# Nanobody substitutions against a Sphingobacteriales cysteine methyltransferase

The nanobody covers a patch formed by two helices, the loops that follow them and the C-terminal end of its target, a cysteine methyltransferase from Sphingobacteriales (the sequence may be a single domain). The patch mixes aliphatic side chains with exposed backbone, a glutamate and a glutamine. All structures and outcomes here are computational predictions from a structural model, plausible but not measured by experiment.

Target sequence: MPKESPNLAKDFYTIVYEIVEQIPFGRVTTYGAIANAIGSKKSSRLVGIAMNHSHEIAPNLPAHRVVNRSGILTGQHHFLGEKSMIKLLTDEGLTIENNHVQQFEHIFWDPLNEL

Starting nanobody: QVQLVESGGGLVQPGGSLRLSCVDSRSTFRILISNWYRQAPGKERELVAALYLGGSTKYADSVKGRFTISRDNAKNTVYLQMRDLKPEDTAVYYCNLKYLRRDVENPWGQGTQVTVSS

Predicted complex (target, then binder):
Amino acid sequence: MPKESPNLAKDFYTIVYEIVEQIPFGRVTTYGAIANAIGSKKSSRLVGIAMNHSHEIAPNLPAHRVVNRSGILTGQHHFLGEKSMIKLLTDEGLTIENNHVQQFEHIFWDPLNEL
Amino acid sequence: QVQLVESGGGLVQPGGSLRLSCVDSRSTFRILISNWYRQAPGKERELVAALYLGGSTKYADSVKGRFTISRDNAKNTVYLQMRDLKPEDTAVYYCNLKYLRRDVENPWGQGTQVTVSS
């Protein structure tokens, strides 16, 4: 994987965070959907890295609204504040069972189609 | 309201080249996808080229290898470089921008006419 210049890496994080800011209350999207909307060669894994850093760089970002392709809360261990990822999502009216967002197909927000 | 201005069309012989421009002088929002569409008389508007913010491109099969989409961020301008033009490329060409913002719409402009004939 080629190294990116510092400005390009900051631009990628900024772009990811701008998309995440657009996710509506009570909706979720996926790492892969964000990557697809950006249209870069970068994988959904790099979106995940940007999301992990968001807890330090952009603590007010609705990072809880980003889940994996199956609706599983794979990023929840990075939520070190007073509210868990589950609590943040249930406060928005979502149902979480076994770390899985229920009714995922109904609440999924695809930035390619809904921006 | 966003206002798009397309230009660069004209009459050209088969095998010729044109570069279309699309200027967005009013928007301060980041553009997620830049698109060029075309519409020939009696046909539906079709996507010709798309440029994603992250650098990926997509092209209609009929123009692959002949058309190149690009963007100059300093000029807020999207280009469509058309080479090896053919009569079937004759159409009105429109740009369309998808902004990284839910509440922004981009209406269709008047377009720019490209006519390829001998």
């Amino acid at each position: 994987m080629p190294k990116e210049s510092p400005n390009l890496a900051k631009d990628f994080y900024t772009i990811v965070y701008e998309i995440v800011e657009q996710i509506p209350f009570g909706r979720v999207t996926t790492y892969g959907a964000i990557a697809n909307a950006i249209g870069s060669k970068k994988s959904s894994r790099l979106v995940g890295i940007a999301m992990n850093h968001s807890h330090e760089i952009a603590p007010n970002l609705p990072a809880h609204r980003v889940v994996n392709r199956s609706g599983i809360l794979t990023g929840q261990h990075h939520f070190l504040g007073e509210k868990s990822m589950i609590k943040l999502l249930t406060d928005e009216g979502l149902t979480i069972e076994n770390n899985h967002v229920q009714q995922f197909e109904h609440i999924f927000w695809d930035p390619l189609n809904e921006l | 309201q966003v206002q798009l201005v397309e230009s660069g069309g004209g009459l050209v012989q088969p095998g010729g080249s044109l570069r279309l421009s699309c200027v967005d002088s009013r928007s301060t929002f980041r553009i997620l996808i830049s698109n060029w569409y075309r519409q020939a008389p009696g046909k539906e508007r079709e996507l010709v080229a798309a440029l994603y913010l992250g650098g990926s491109t997509k092209y209609a099969d009929s123009v692959k290898g002949r058309f190149t989409i690009s963007r100059d961020n300093a000029k807020n301008t999207v280009y469509l470089q058309m080479r090896d033009l053919k009569p079937e490329d004759t159409a009105v060409y429109y740009c369309n921008l998808k902004y990284l913002r839910r509440d922004v719409e981009n209406p269709w402009g008047q377009g720019t006419q490209v006519t390829v004939s001998s």

Residues are numbered sequentially along each chain, not by an antibody scheme. Every substitution is in the nanobody, and each mutant is compared with the parent, the best design up to that point.

## 1. Tyr52→Leu/Ser56→Gly

In CDR2, Tyr52 lies against target Ile38, Gly39 and Leu112, while Ser56 hydrogen-bonds to Gly39 through both backbone and side chain. The mutant is about level with the parent by the score and is not kept. Leu52 reaches only Gly39, Gly56 merely grazes it, and nanobody Lys98 gains contact with target Leu115. The lost contacts appear dispensable or compensated.

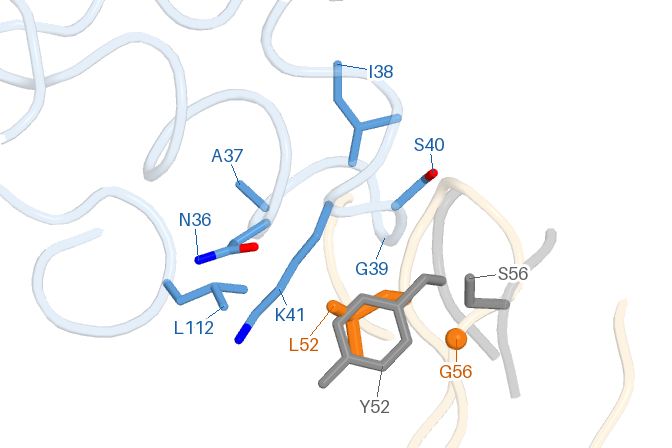
Tyr52→Leu/Ser56→Gly beside target Ile38, Gly39 and Leu112, with old side chains gray, new ones orange and target residues blue. In every panel, a dashed line is a polar contact in that particular model; the text counts only contacts that most of the models share.

## 2. Arg102→Ile

Arg102 in CDR3 rests on target Gln22 and Pro24 and makes hydrogen bonds with Gln22, including one to its backbone. The predicted loss is large, and the model cannot place the mutant reliably. A short, branched hydrocarbon probably cannot replace arginine's reach and hydrogen-bond donors.

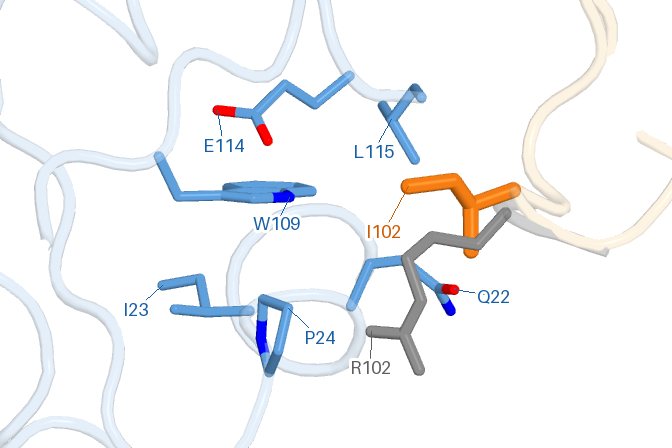
Arg102→Ile, overlaid on the parent's pose, near target Gln22, Pro24 and Trp109.

## 3. Tyr52→His/Leu100→Phe

Tyr52 contacts target Ile38, Gly39 and Leu112, and Leu100 in CDR3 sits against target Glu18 and Ile19. This mutant is far inferior by the score, with no dependable binding mode. Since leucine is tolerated at 52 in mutant 1, crowding by Phe100 is a plausible cause, though the polar histidine may also contribute.

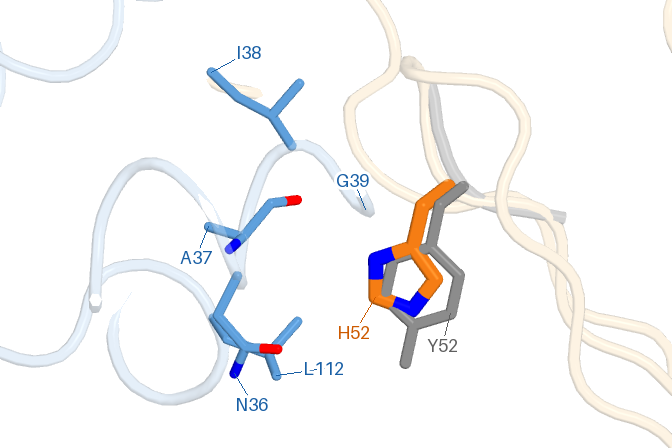
Tyr52→His with target Ile38, Gly39 and Leu112.

## 4. Arg102→Leu

Leucine replaces the arginine that bonds to target Gln22 and leans on Pro24. A large predicted loss follows, and the docking becomes uncertain. Moving the branch point outward does not help relative to isoleucine, which suggests that hydrophobic bulk alone is insufficient here.

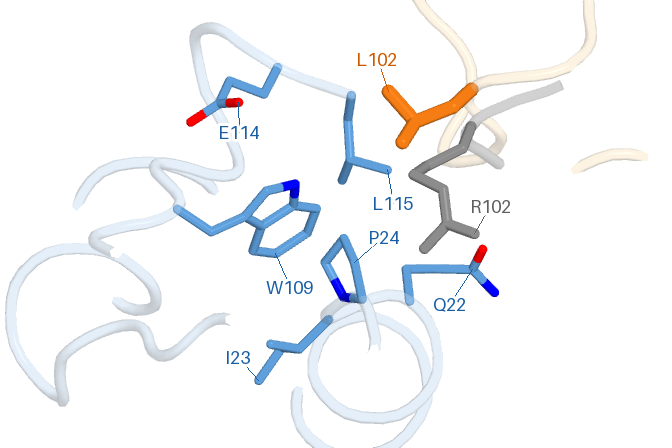
Arg102→Leu with target Gln22, Pro24 and Trp109.

## 5. Leu53→Asp/Tyr99→Arg

Leu53 in CDR2 covers target Ile15, and Tyr99 in CDR3 only brushes target Leu115. By the score the mutant is much inferior, and no trustworthy complex emerges. Placing a carboxylate against isoleucine is likely to cost hydration without any return, but the effect of Arg99 cannot be separated.

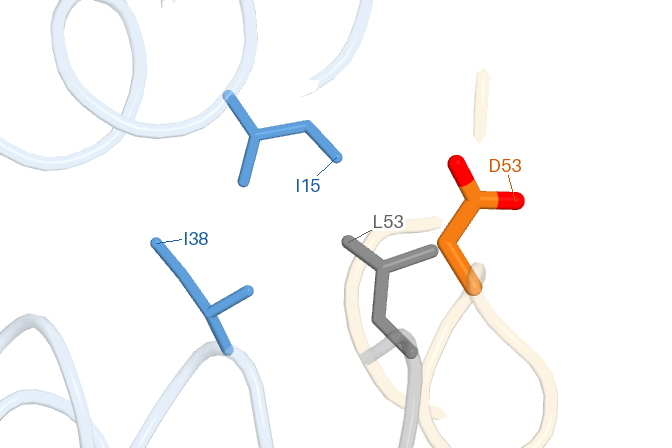
Leu53→Asp beside target Ile15 and Ile38.

## 6. Phe29→Tyr

Phe29 in CDR1 has no consistent contact with the target. The prediction is essentially unchanged, so the parent stays. Tyr29 also makes no lasting contact, and the added hydroxyl seems to matter little. Nanobody Arg102 loses its contact with target Pro24 at no evident cost.

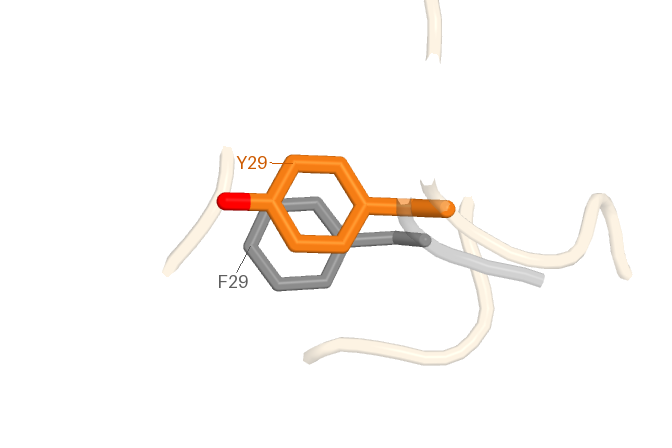
Phe29→Tyr, with no target residue near enough to draw.

## 7. Leu53→Tyr/Arg101→Gly

Leu53 touches target Ile15, while Arg101 in CDR3 skims target Gln22 and Leu115. The result is a predicted loss. Tyr53 keeps the Ile15 contact and adds a backbone hydrogen bond with target Ile38, and nanobody Leu100 reaches target Leu115. These additions do not explain the decline; the ring may fit less well, or Gly101 may loosen the loop.

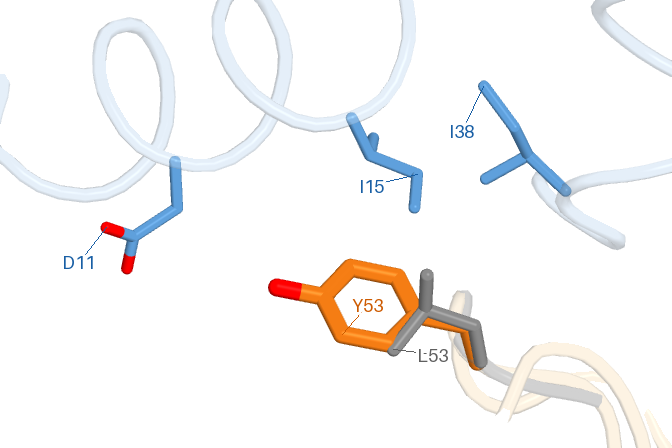
Leu53→Tyr near target Asp11, Ile15 and Ile38.

## 8. Leu32→Trp/Gly54→Glu

Leu32 in CDR1 meets target Ala37, and Gly54 in CDR2 shares a backbone hydrogen bond with target Ile38. The mutant proves far inferior by the score and has no well-defined position on the target. Either substitution could be responsible, as one adds a bulky indole and the other brings a charge to a largely nonpolar surface.

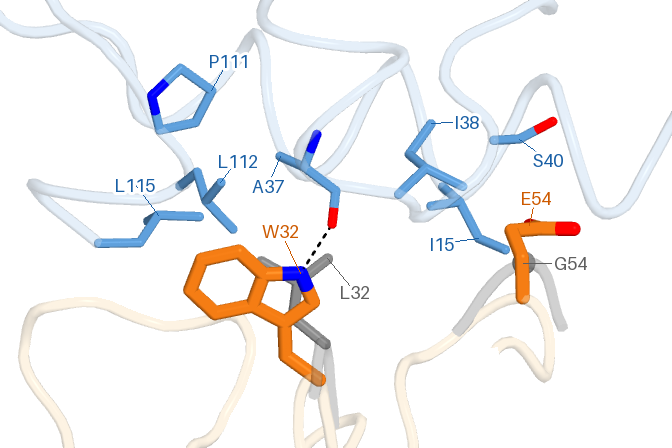
Leu32→Trp/Gly54→Glu among target Ile15, Ala37, Ile38 and Leu112.

## 9. Leu32→Ile/Leu100→Lys

Leu32 lies against target Ala37, and Leu100 against target Glu18 and Ile19. The model predicts a large loss and does not settle on an arrangement. Although lysine could in principle pair with Glu18, its charge may be unwelcome beside Ile19. The β-branched Ile32 may also fit poorly.

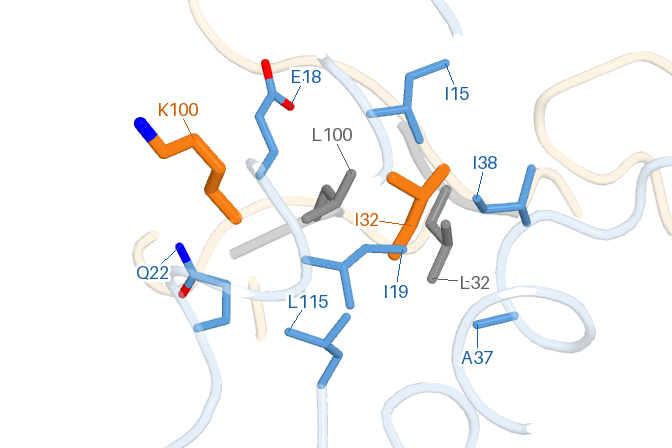
Leu32→Ile/Leu100→Lys, overlaid on the parent's pose, with target Glu18, Ile19 and Ala37.

## 10. Leu32→Ile/Arg102→Lys

Leu32 contacts target Ala37, and Arg102 engages target Gln22 and Pro24. Both substitutions are conservative, yet the predicted loss is large and the pose unreliable. Lysine keeps the charge but lacks the flat guanidinium group, which may matter. However, Ile32 is shared with mutant 9 and could account for both results.

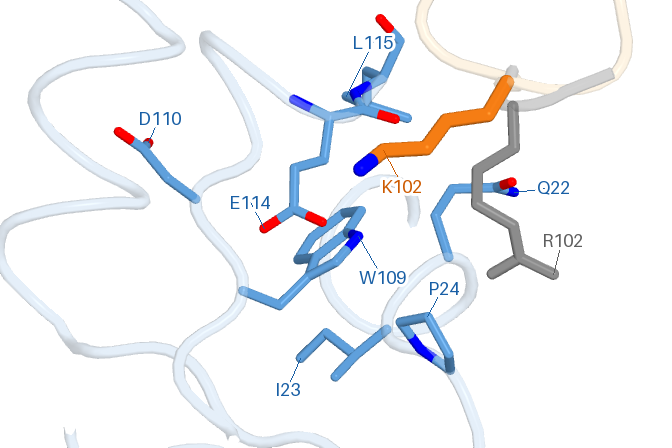
Arg102→Lys, overlaid on the parent's pose, near target Gln22, Pro24 and Trp109.

## 11. Gly54→Phe/Ser56→His

Gly54 and Ser56 hydrogen-bond to the backbone of target Ile38 and Gly39, respectively. The mutant is inferior by the score. Phe54 retains its bond and touches target Phe12, Ile15 and Ile38, whereas His56 contacts Gly39 without hydrogen bonds. Nanobody Leu32 gains contact with target Ile38 and Leu100 a backbone bond to target Gln22, but Arg30 no longer packs against target Glu18. The larger side chains may shift the nanobody enough to offset the added burial.

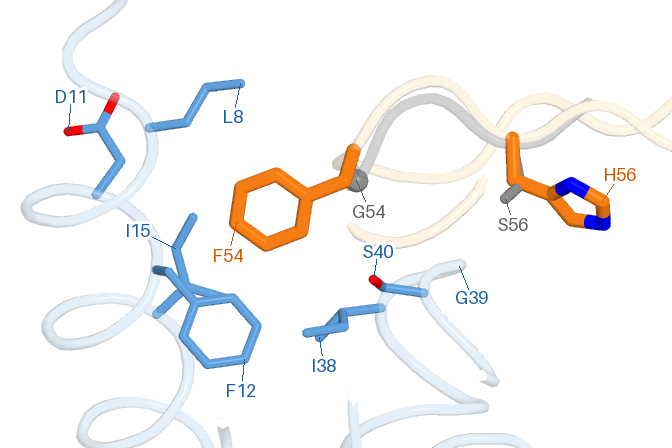
Gly54→Phe/Ser56→His with target Phe12, Ile15, Ile38 and Gly39.

## 12. Ile33→Leu/Glu105→Pro

Ile33 in CDR1 lightly touches target Leu112, and Glu105 in CDR3 makes no stable contact. The pair gives a predicted gain and becomes the parent. Neither position changes its contacts, but nanobody Lys98 now lies against target Leu115. That contact also appears in mutant 1, so it is an incomplete explanation. Proline may restrain CDR3, or Leu33 may settle better beside it.

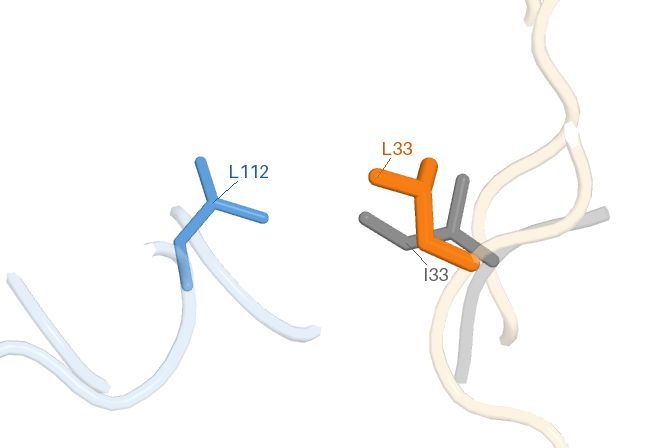
Ile33→Leu next to target Leu112.

## 13. Arg30→His

Arg30 in CDR1 stretches across target Ile15 and Glu18 and forms a salt bridge with Glu18. The mutant is far inferior by the score to its parent, mutant 12. His30 hardly reaches Glu18, and the salt bridge and Ile15 contact disappear. Nanobody Leu100 gains a backbone bond to target Gln22, while Arg102 loses its bond to the Gln22 backbone and its contact with target Pro24. Histidine is shorter and mostly neutral, so it probably cannot anchor this side of the interface.

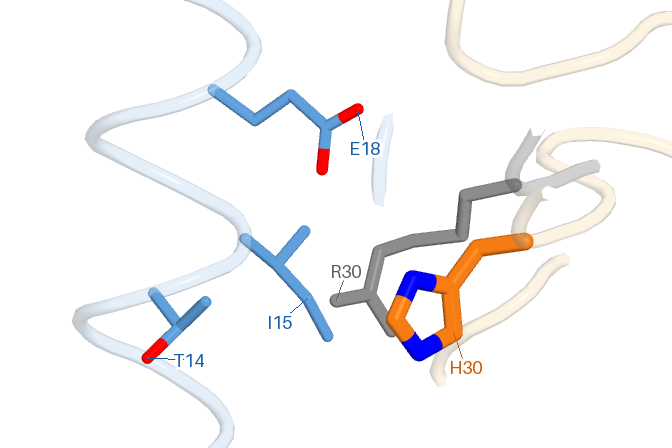
Arg30→His beside target Thr14, Ile15 and Glu18.

## 14. Asp103→Gly

Asp103 in CDR3 has no persistent target contact. The mutant is superior by the score and takes over as the parent, retaining Leu33 and Pro105. Gly103 makes no contact either, but its neighbor Arg102 gains packing against target Gln22 and Trp109. Glycine's backbone freedom, or removal of an adjacent negative charge, may let the arginine lie closer to the target.

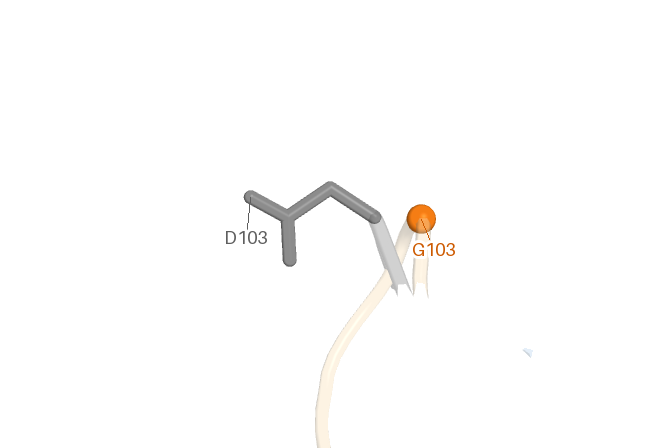
Asp103→Gly, with no target residue within drawing range.

## 15. Leu32→Phe/Arg101→Ser

Leu32 touches target Ala37, and Arg101 is only marginally in contact with target Gln22 and Leu115. Against mutant 14, the predicted loss is large. Phe32 reaches target Ile19, Ala37, Leu112 and Leu115, Tyr52 gains Ala37, and Ser101 stays marginal. However, Arg30 loses target Ile15, Tyr52 loses Leu112, and Gly54 loses its bond to target Ile38. The ring may wedge the surfaces apart, although a cost from Ser101 is not excluded.

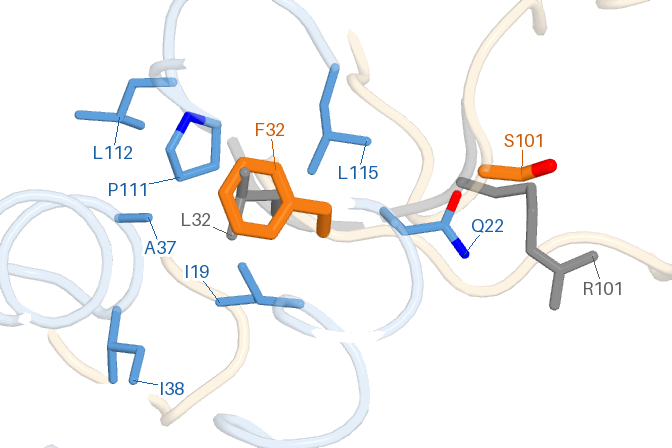
Leu32→Phe/Arg101→Ser among target Ile19, Gln22, Ala37, Leu112 and Leu115.

## 16. Gly54→Ser/Lys98→Val

Gly54 bonds to the backbone of target Ile38. Lys98 in CDR3 lies along target Leu112 and Leu115 and donates hydrogen bonds to their backbone. The score puts this mutant far below the parent, and its placement is uncertain. Valine cannot supply those side-chain bonds, a likely cause, though Ser54 may add to the loss.

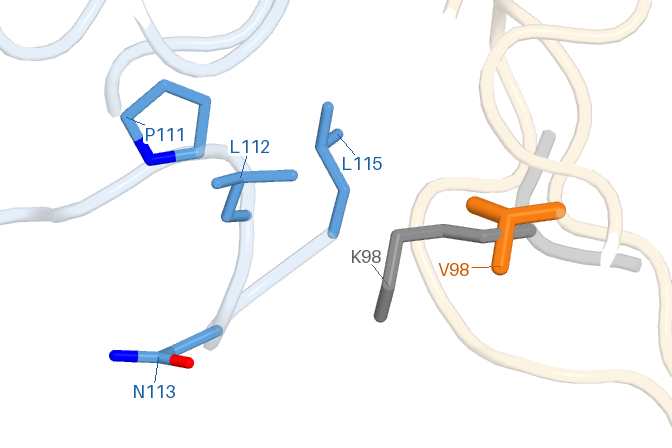
Lys98→Val, overlaid on the parent's pose, near target Leu112 and Leu115.

## 17. Arg30→Gly/Leu32→Glu

Arg30 pairs with target Glu18 and covers Ile15, while Leu32 meets target Ala37. A large predicted loss results, without a credible docked structure. Removing the salt bridge could be enough, judging by mutant 13, and Glu32 would also place a charge among nonpolar residues.

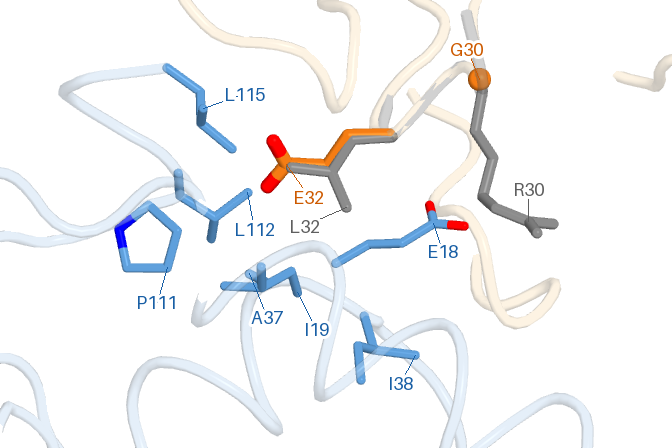
Arg30→Gly/Leu32→Glu, overlaid on the parent's pose, with target Glu18, Ile19 and Ala37.

## 18. Gly54→Asn/Lys98→Phe

Gly54 holds the backbone of target Ile38, and Lys98 that of target Leu112 and Leu115. The mutant is greatly inferior by the score, and the model finds no convincing orientation. Phenylalanine, like valine, offers no donor to the exposed carbonyls. That is a plausible common cause, but both mutants also replace Gly54.

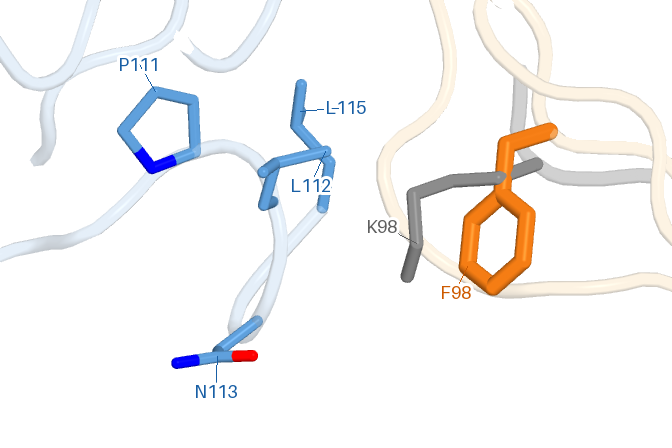
Lys98→Phe, overlaid on the parent's pose, beside target Leu112 and Leu115.

## 19. Leu53→Phe

Leu53 rests against target Ile15. The substitution brings a predicted loss, and the parent stands. Phe53 still touches Ile15, so the contacts offer no clear reason. Together with the Tyr53 mutant, this suggests that a flexible aliphatic side chain fits better than a ring.

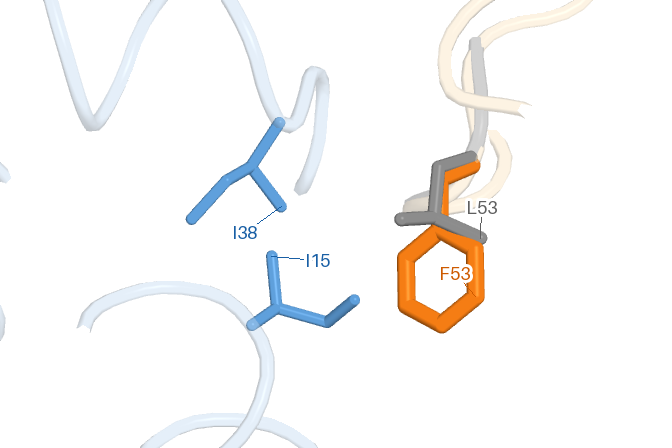
Leu53→Phe with target Ile15 and Ile38.

## The best design and what the target favors

Mutant 14 is the best design overall. It carries Ile33→Leu/Asp103→Gly/Glu105→Pro, is far superior to the starting nanobody by the score, and has a confidently predicted interface.

Final nanobody: QVQLVESGGGLVQPGGSLRLSCVDSRSTFRILLSNWYRQAPGKERELVAALYLGGSTKYADSVKGRFTISRDNAKNTVYLQMRDLKPEDTAVYYCNLKYLRRGVPNPWGQGTQVTVSS

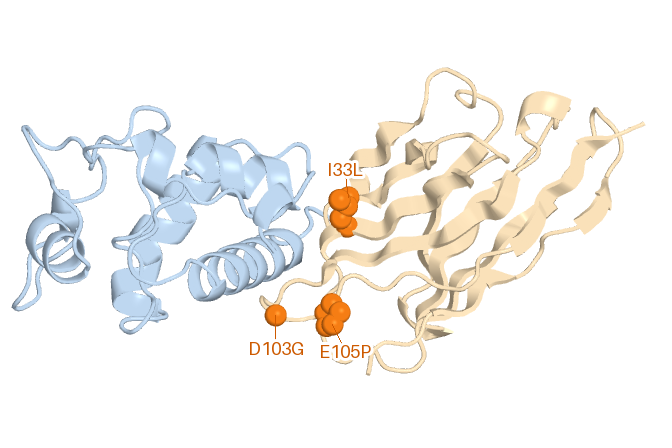
The final complex, with the target pale blue, the nanobody pale orange and side chains that differ from the start as orange spheres.

The predictions favor long, basic nanobody side chains at three sites: Arg30 for target Glu18 and Ile15, Arg102 for target Gln22, Pro24 and Trp109, and Lys98 for the backbone of target Leu112 and Leu115. Single substitutions support both arginines, while the case for Lys98 rests on double mutants.

Between these sites, the model prefers leucine at 32, 53 and 100, facing target Ala37, Ile15 and Ile19, respectively. Every mutant with a ring or charge at one of these positions fares worse, even when it adds contacts, though only Phe53 is tested alone. Gly54, bonded to target Ile38, is also best retained on the evidence of double mutants. Positions 29, 52 and 56 tolerate some change.

The predicted gains come from residues with little or no target contact, notably glycine at 103 and the Leu33/Pro105 pair. The predictions thus favor adjusting the loops around the existing contacts, and disfavor shortening the basic side chains or adding bulk or charge to the nonpolar center.